The target is a sigma-70 family RNA polymerase sigma factor from an unclassified Janthinobacterium, possibly just one domain: MDLVREDSPEEICSAMETGMEVVRFVANLSPPLKKALLLREEEGMSYDEIAIKMECPMGTVRSRIHRARAEIRKILEKDQ

The starting binder is an antibody Fv: VH: QVQLVQSGAEVKKPGSSVKVSCKASGYTFTHYHIHWVRQAPGQGLEWMGWIYPSSGTTQYNEKFKGRVTITADKSTSTAYMELSSLRSEDTAVYYCARGLFYPEYWGQGTTVTVSS VL: DIQMTQSPSSLSASVGDRVTITCKASQNVIDYVAWYQQKPGKAPKSLISSASILKSGVPSRFSGSGSGTDFTLTISSLQPEDFATYFCQQYDEYPYTFGQGTKVEIK

In silico complex, binder last:
């Protein structure tokens, strides 16, 4: 787990922001889901590039990202 | 509330460059991508790329062949898109949009006219 | 690049009609489809994500369905304010791509 956290008192006090909730959720994803998601969303890799880096089939990459995105979507749409 | 405010309209000569700004407010700027999407007159929408402001990482539509540069300034919560070597077919409205996975909240658009 | 093909290109309908717009992807995009409404002179407005998830604040007469390659936007009872152009968009593979648009005109 990356322990570098650049929290400020203002960011802690505004923990109600949906973006902060997503960041916390991502930090707790299982390692294969987290790695796939971060390579896609933070590093900007294509599915091909991720498949090479993670040494797994492209279908596995797509499945991992889909599962991670689906959980994040629930956070983004919690007003139900 | 999420708000993206873009710079004003531009008229440019072929061969020159244009740089459009997009100032974000109402959310933590570094937590989302900023996408750039353009729309030629009477045409559909064309995705140009995104930036992740936290790291400065970009993803580009290769169609633009290195003519587009997307940047972000975290201290001012502002993203920029620069398009170089302008051609008449670059005449379009240019939009910035915030989103985690896809363009979700859009700026008002910036009209760029490239006159020959 | 993934091609998104919308049908029809335009349509005319009366207030109260059920309107259906389809979007076909050139390859499987799972459910990574968003739908947008755009009125003349305005930025697009997000209506639907993940093929079927209605964005907060969007009227319930709008719905989306589909997975894989075939996607549908439905307006169950067309209202005067629904006069607009509608776009689908895939966000599965880079570059992200939009359909060519469907112009909905009120009779």
């Amino acid at each position: 787990m990356d322990l570098v956290r650049e929290d400020s008192p203002e960011e802690i006090c505004s923990a109600m922001e949906t973006g902060m909730e997503v960041v916390r959720f991502v930090a707790n994803l299982s390692p294969p889901l987290k790695k796939a998601l971060l390579l896609r969303e933070e590093e900007g890799m294509s599915y091909d590039e991720i498949a090479i880096k993670m040494e797994c089939p492209m279908g596995t990459v797509r499945s991992r990202i889909h599962r991670a995105r689906a959980e994040i979507r629930k956070i983004l749409e919690k007003d139900q | 509330q999420v708000q993206l405010v873009q710079s004003g309209a531009e008229v440019k000569k072929p061969g020159s460059s244009v740089k459009v700004s997009c100032k974000a407010s109402g959310y933590t700027f570094t937590h989302y991508h900023i996408h750039w999407v353009r729309q030629a007159p009477g045409q559909g929408l064309e995705w140009m790329g995104w930036i992740y402001p936290s790291s400065g990482t970009t993803q580009y539509n290769e169609k633009f062949k290195g003519r587009v540069t997307i940047t972000a300034d975290k201290s001012t919560s502002t993203a920029y898109m620069e398009l170089s070597s302008l051609r008449s077919e670059d005449t379009a409205v240019y939009y910035c949009a915030r989103g985690l996975f896809y363009p979700e909240y859009w700026g008002q658009g910036t009209t760029v006219t490239v006159s020959s | 690049d993934i091609q998104m093909t919308q049908s029809p290109s335009s349509l005319s309908a009366s207030v109260g009609d059920r309107v259906t717009i389809t979007c076909k992807a050139s390859q499987n995009v799972i459910d990574y489809v968003a739908w947008y409404q755009q009125k003349p002179g305005k930025a697009p407005k997000s209506l639907i994500s993940s093929a079927s998830i209605l964005k907060s604040g969007v009227p319930s007469r709008f719905s989306g369905s589909g997975s894989g390659t075939d996607f549908t936007l439905t307006i169950s009872s067309l209202q005067p304010e629904d006069f607009a152009t509608y776009f689908c968009q895939q966000y599965d593979e880079y570059p992200y791509t939009f359909g060519q648009g469907t112009k909905v005109e009120i009779k």

The site is largely helical. The heavy chain covers target G19 to V23 and the acidic stretch E41 to E43, while the light chain faces a mostly basic surface around R40, Y47, R62, H66, R69 and R73. Antibody residues are marked heavy or light, unmarked ones belong to the target, and numbering runs sequentially along each chain. Every structure and binding outcome here comes from computation, not experiment.

## Mutant 1: heavy Q59N and F101N

Making heavy Q59N and F101N together in the starting design, our baseline, gives a large predicted loss. Heavy Q59 normally hydrogen-bonds to the G44 backbone, and heavy F101 lies against E41, R69 and I72. The mutant cannot be placed reliably. Shorter reach or the missing ring could be responsible.

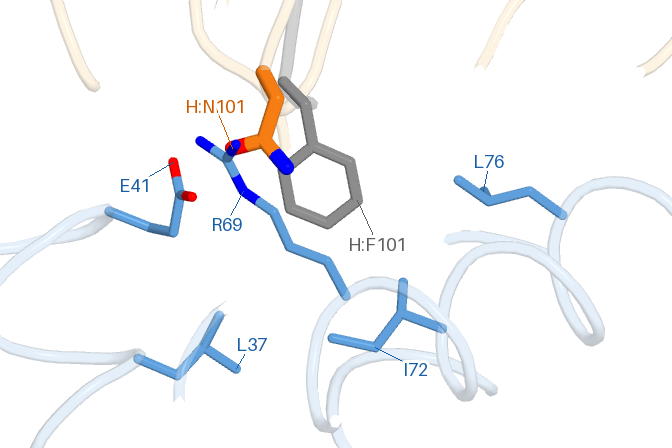
Heavy F101N, overlaid on the baseline pose, with the old side chain gray, the new one orange and target L37, E41, R69, I72 and L76 blue. The close-ups each come from a single predicted structure, whose polar contacts are dashed; only those that persist from model to model count as bonds in the text.

## Mutant 2: heavy Y52I and light Y91Q

Pairing heavy Y52I with light Y91Q is expected to reduce affinity sharply. In the baseline, heavy Y52 rests on E42 and the light Y91 backbone hydrogen-bonds to R69. Two aromatic rings go at once and no convincing complex emerges, so their contributions cannot be separated here.

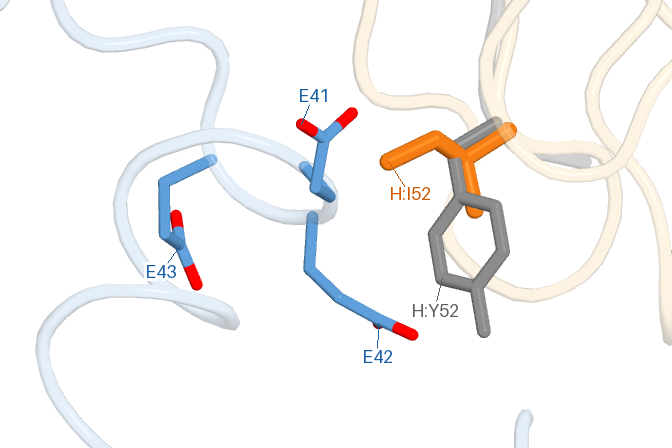
Heavy Y52I beside target E41, E42 and E43.

## Mutant 3: light S50Y

Light S50Y is predicted to be strongly deleterious. This CDR-L2 serine only grazes R73, yet with tyrosine the binding mode becomes uncertain. Possibly there is no room for a rigid ring so near the target helix.

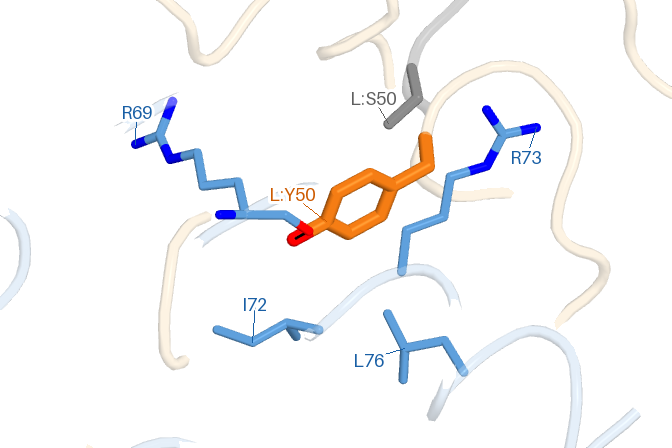
Light S50Y with target R69, I72, R73 and L76.

## Mutant 4: heavy Y102H

For heavy Y102H, in CDR-H3, the predicted effect is negative. The tyrosine has no persistent target contact, whereas histidine brushes R73 and heavy E104 gains a salt bridge to that arginine. These contacts do not explain the loss, and the baseline stands.

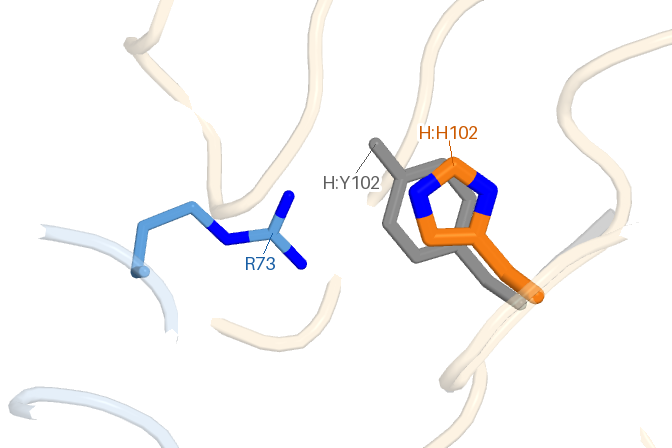
Heavy Y102H near target R73.

## Mutant 5: light D92W

A large predicted loss follows light D92W. This CDR-L3 aspartate forms a salt bridge with R62, packs against and hydrogen-bonds to Y47, and bonds through its backbone to R40 and Y47. Tryptophan yields no dependable pose, plausibly because a bulky neutral ring cannot stand in for a carboxylate in this polar network.

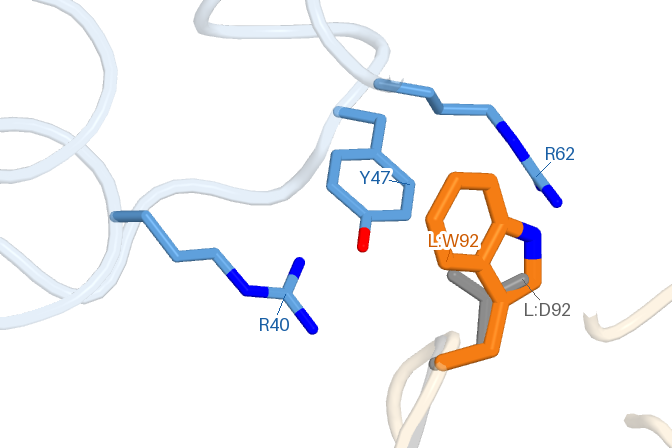
Light D92W, superposed on the baseline, with target R40, Y47 and R62.

## Mutant 6: light S50Q and Y94R

Together, light S50Q and Y94R are expected to enhance affinity, and both enter the baseline. Light Q50 skims H66 and A70 as well as R73. Light R94 trades the tyrosine's packing against R40 for a hydrogen bond to the G44 backbone, despite bringing its positive charge near R40.

Elsewhere, the light S56 backbone gains a bond to E77, while light N28 and Y91 lose backbone bonds to R62 and R69, respectively. Long, flexible polar side chains may suit both sites, but neither swap can be credited alone.

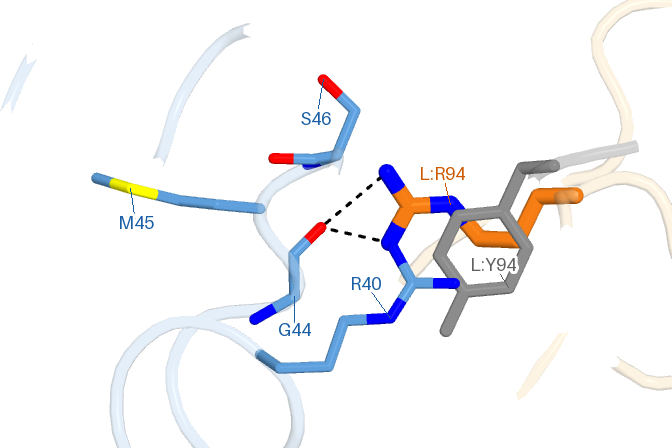
Light Y94R among target R40, G44, M45 and S46.

## Mutant 7: light Y91G

Light Y91G is predicted to be deleterious. The tyrosine now makes only glancing contact with R69, and glycine restores the backbone hydrogen bond there. However, light E93 loses its salt bridge to R62, and light D31 its packing against H66. The ring may be supporting the surrounding loops.

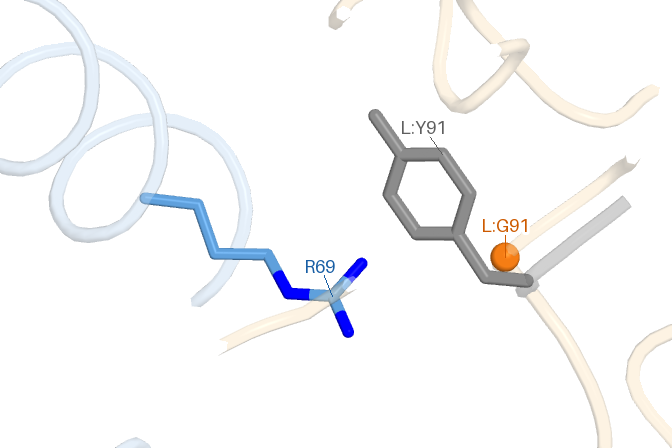
Light Y91G next to target R69.

## Mutant 8: light Y91Q

On its own, light Y91Q brings a large predicted loss. Glutamine grazes R69 much as tyrosine does, but the heavy chain's contacts shift: heavy Y102 engages R69, heavy Q1 leaves D7 and heavy H31 leaves G19. As with glycine, this suggests a structural role for the tyrosine, and the swap may have contributed to mutant 2's result.

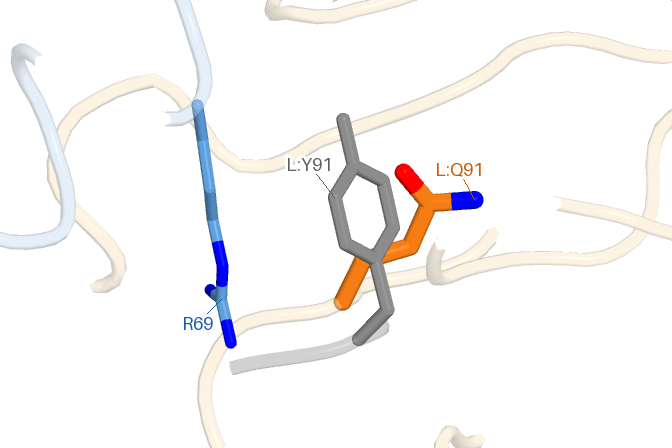
Light Y91Q beside target R69.

## Mutant 9: heavy T28L

Heavy T28L is predicted to be neutral and is not kept. Where threonine just reaches M16, leucine settles against M16, G19 and M20. Its CDR-H1 neighbour heavy H31 loses its packing with G19 and M20, so one set of contacts seems simply to replace another.

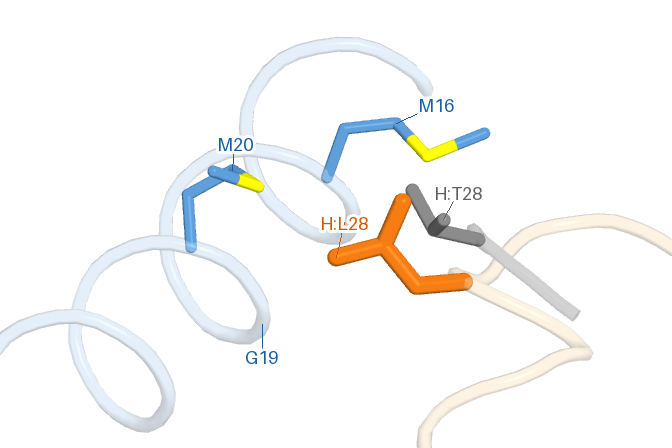
Heavy T28L with target M16, G19 and M20.

## Mutant 10: heavy G26P

Predicted affinity hardly moves with heavy G26P, so the glycine stays. Its faint contact with A15 disappears, as does the packing of heavy H31 with M20 and light S56 with Q80. This peripheral position appears to tolerate a stiffer backbone without benefiting from it.

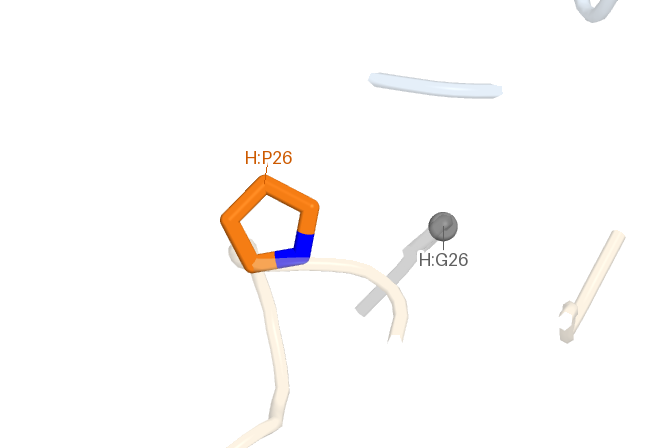
Heavy G26P, with the old binder laid onto the new pose and no target residue close enough to draw.

## Mutant 11: heavy H31Y

Heavy H31Y gives a predicted gain and joins the baseline. Tyrosine keeps the histidine's packing against G19, M20 and V23 and extends it to E17. A larger ring probably suits the flat patch that G19 leaves open. Distant changes may also matter: light K55 gains a salt bridge to E77 and light S56 a hydrogen bond to D79, though heavy Q1 releases D7 and heavy Y32 releases L76.

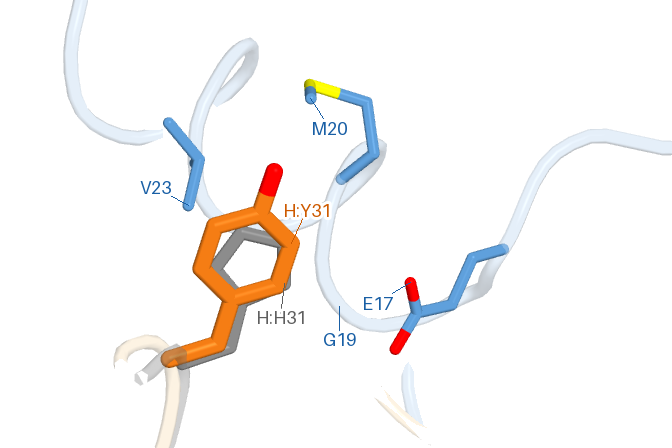
Heavy H31Y against target E17, G19, M20 and V23.

## Mutant 12: heavy Y32V and light L54F

The predicted effect of heavy Y32V with light L54F is negative. Heavy Y32 packs against G19 and hydrogen-bonds to its backbone, and the shorter valine does neither. Light position 54 stays in marginal contact with E77, but its neighbours lose their salt bridge to E77 and hydrogen bond to D79. Either swap could account for the loss.

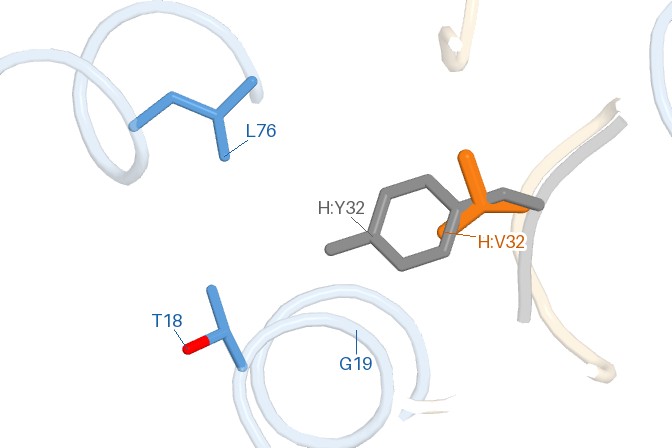
Heavy Y32V near target T18, G19 and L76.

## Mutant 13: light D31G

Light D31G is expected to reduce affinity greatly. This CDR-L1 aspartate hydrogen-bonds to H66 and packs against it, and the mutant has no well-defined pose. Losing that side chain is the likely cause, although glycine may also loosen the loop.

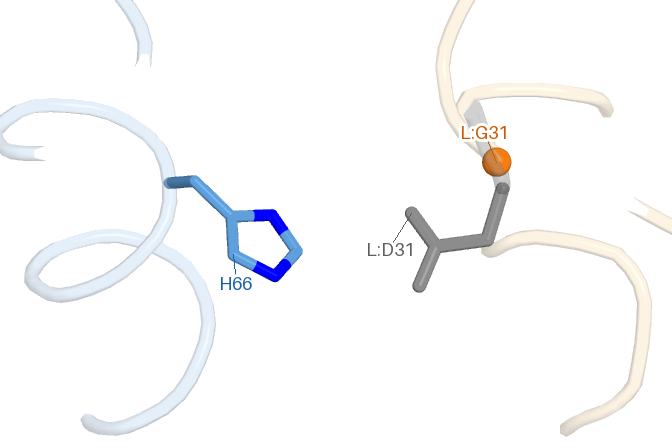
Light D31G opposite target H66.

## Mutant 14: heavy T57Y and light D92K

Combining heavy T57Y and light D92K is predicted to be severely deleterious. Baseline heavy T57 bonds to the E42 backbone and touches E43, while light D92 ties together R40, Y47 and R62. The mutant's placement is unreliable. Lysine would be expected to repel R62, but the added bulk at heavy 57 could hurt too.

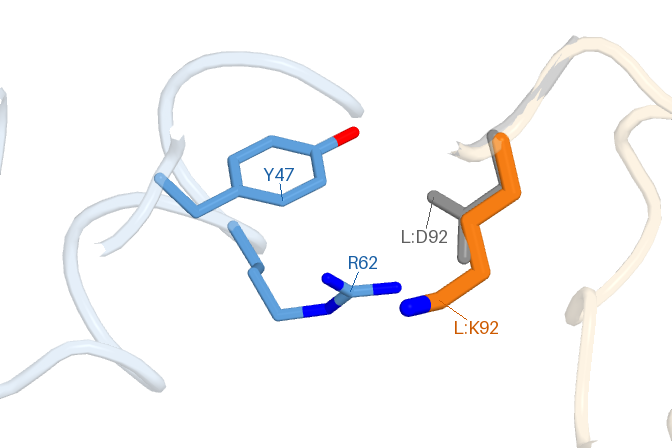
Light D92K, overlaid on the baseline pose, with target Y47 and R62.

## Mutant 15: heavy Y52R

With heavy Y52R comes a predicted loss. Arginine keeps the packing against E42 and replaces the tyrosine's hydrogen bond with a salt bridge. However, heavy T57 loses its bond to the E42 backbone, light K55 its bridge to E77, and light S56 its bond to D79. The new charge pair apparently cannot repay that disruption.

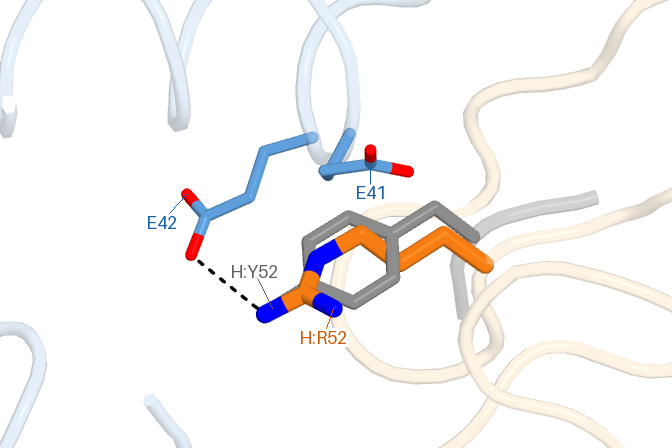
Heavy Y52R beside target E41 and E42.

## Mutant 16: heavy Y102H

Made on the current baseline, heavy Y102H is predicted to be beneficial and is kept. As in mutant 4, histidine brushes R73 where tyrosine has no lasting contact, and heavy E104 gains a salt bridge to R73. This time light S49 also packs against that arginine. The intervening swaps, perhaps the adjacent light S50Q, may help enclose R73, though the cause of the reversal is not isolated.

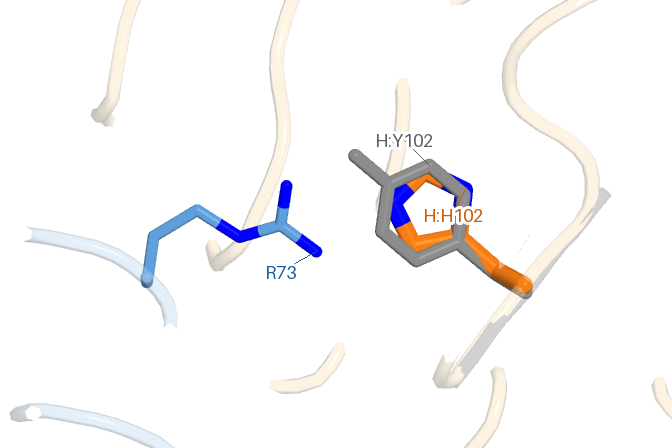
Heavy Y102H with target R73.

## What the target wants

The best design carries heavy H31Y and Y102H with light S50Q and Y94R, giving a confidently modelled interface and a large predicted gain over the start: VH: QVQLVQSGAEVKKPGSSVKVSCKASGYTFTYYHIHWVRQAPGQGLEWMGWIYPSSGTTQYNEKFKGRVTITADKSTSTAYMELSSLRSEDTAVYYCARGLFHPEYWGQGTTVTVSS VL: DIQMTQSPSSLSASVGDRVTITCKASQNVIDYVAWYQQKPGKAPKSLISQASILKSGVPSRFSGSGSGTDFTLTISSLQPEDFATYFCQQYDERPYTFGQGTKVEIK

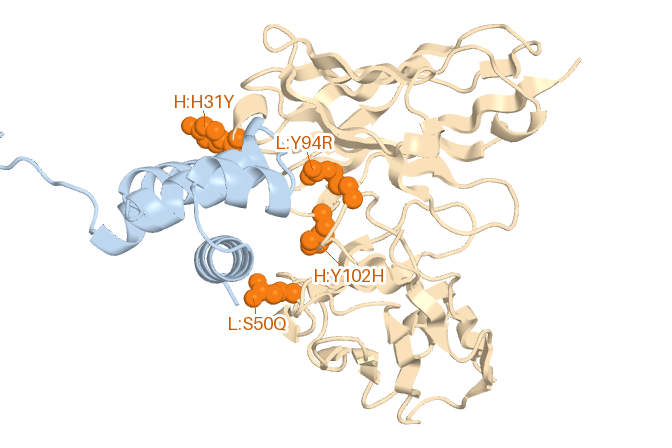
The final complex, with the target pale blue, the binder pale orange and the changed side chains as orange spheres.

On the heavy chain, the predictions favor tyrosine at 31 over the G19 patch, and tyrosine rather than arginine at 52 against E42. Heavy Y32, T57, Q59 and F101 supply aromatic packing or hydrogen bonds to the target backbone and look worth keeping, though the evidence comes from paired swaps. Histidine at heavy 102 is favored only with the other retained swaps present.

On the light chain, they favor aspartates at 31 and 92, facing H66 and R62, tyrosine at 91 despite its sparse contacts, and glutamine at 50 together with arginine at 94. They argue against bulky rings at light 50 and 92, against stripping either aspartate, and against gaining one polar contact at the expense of those already in place.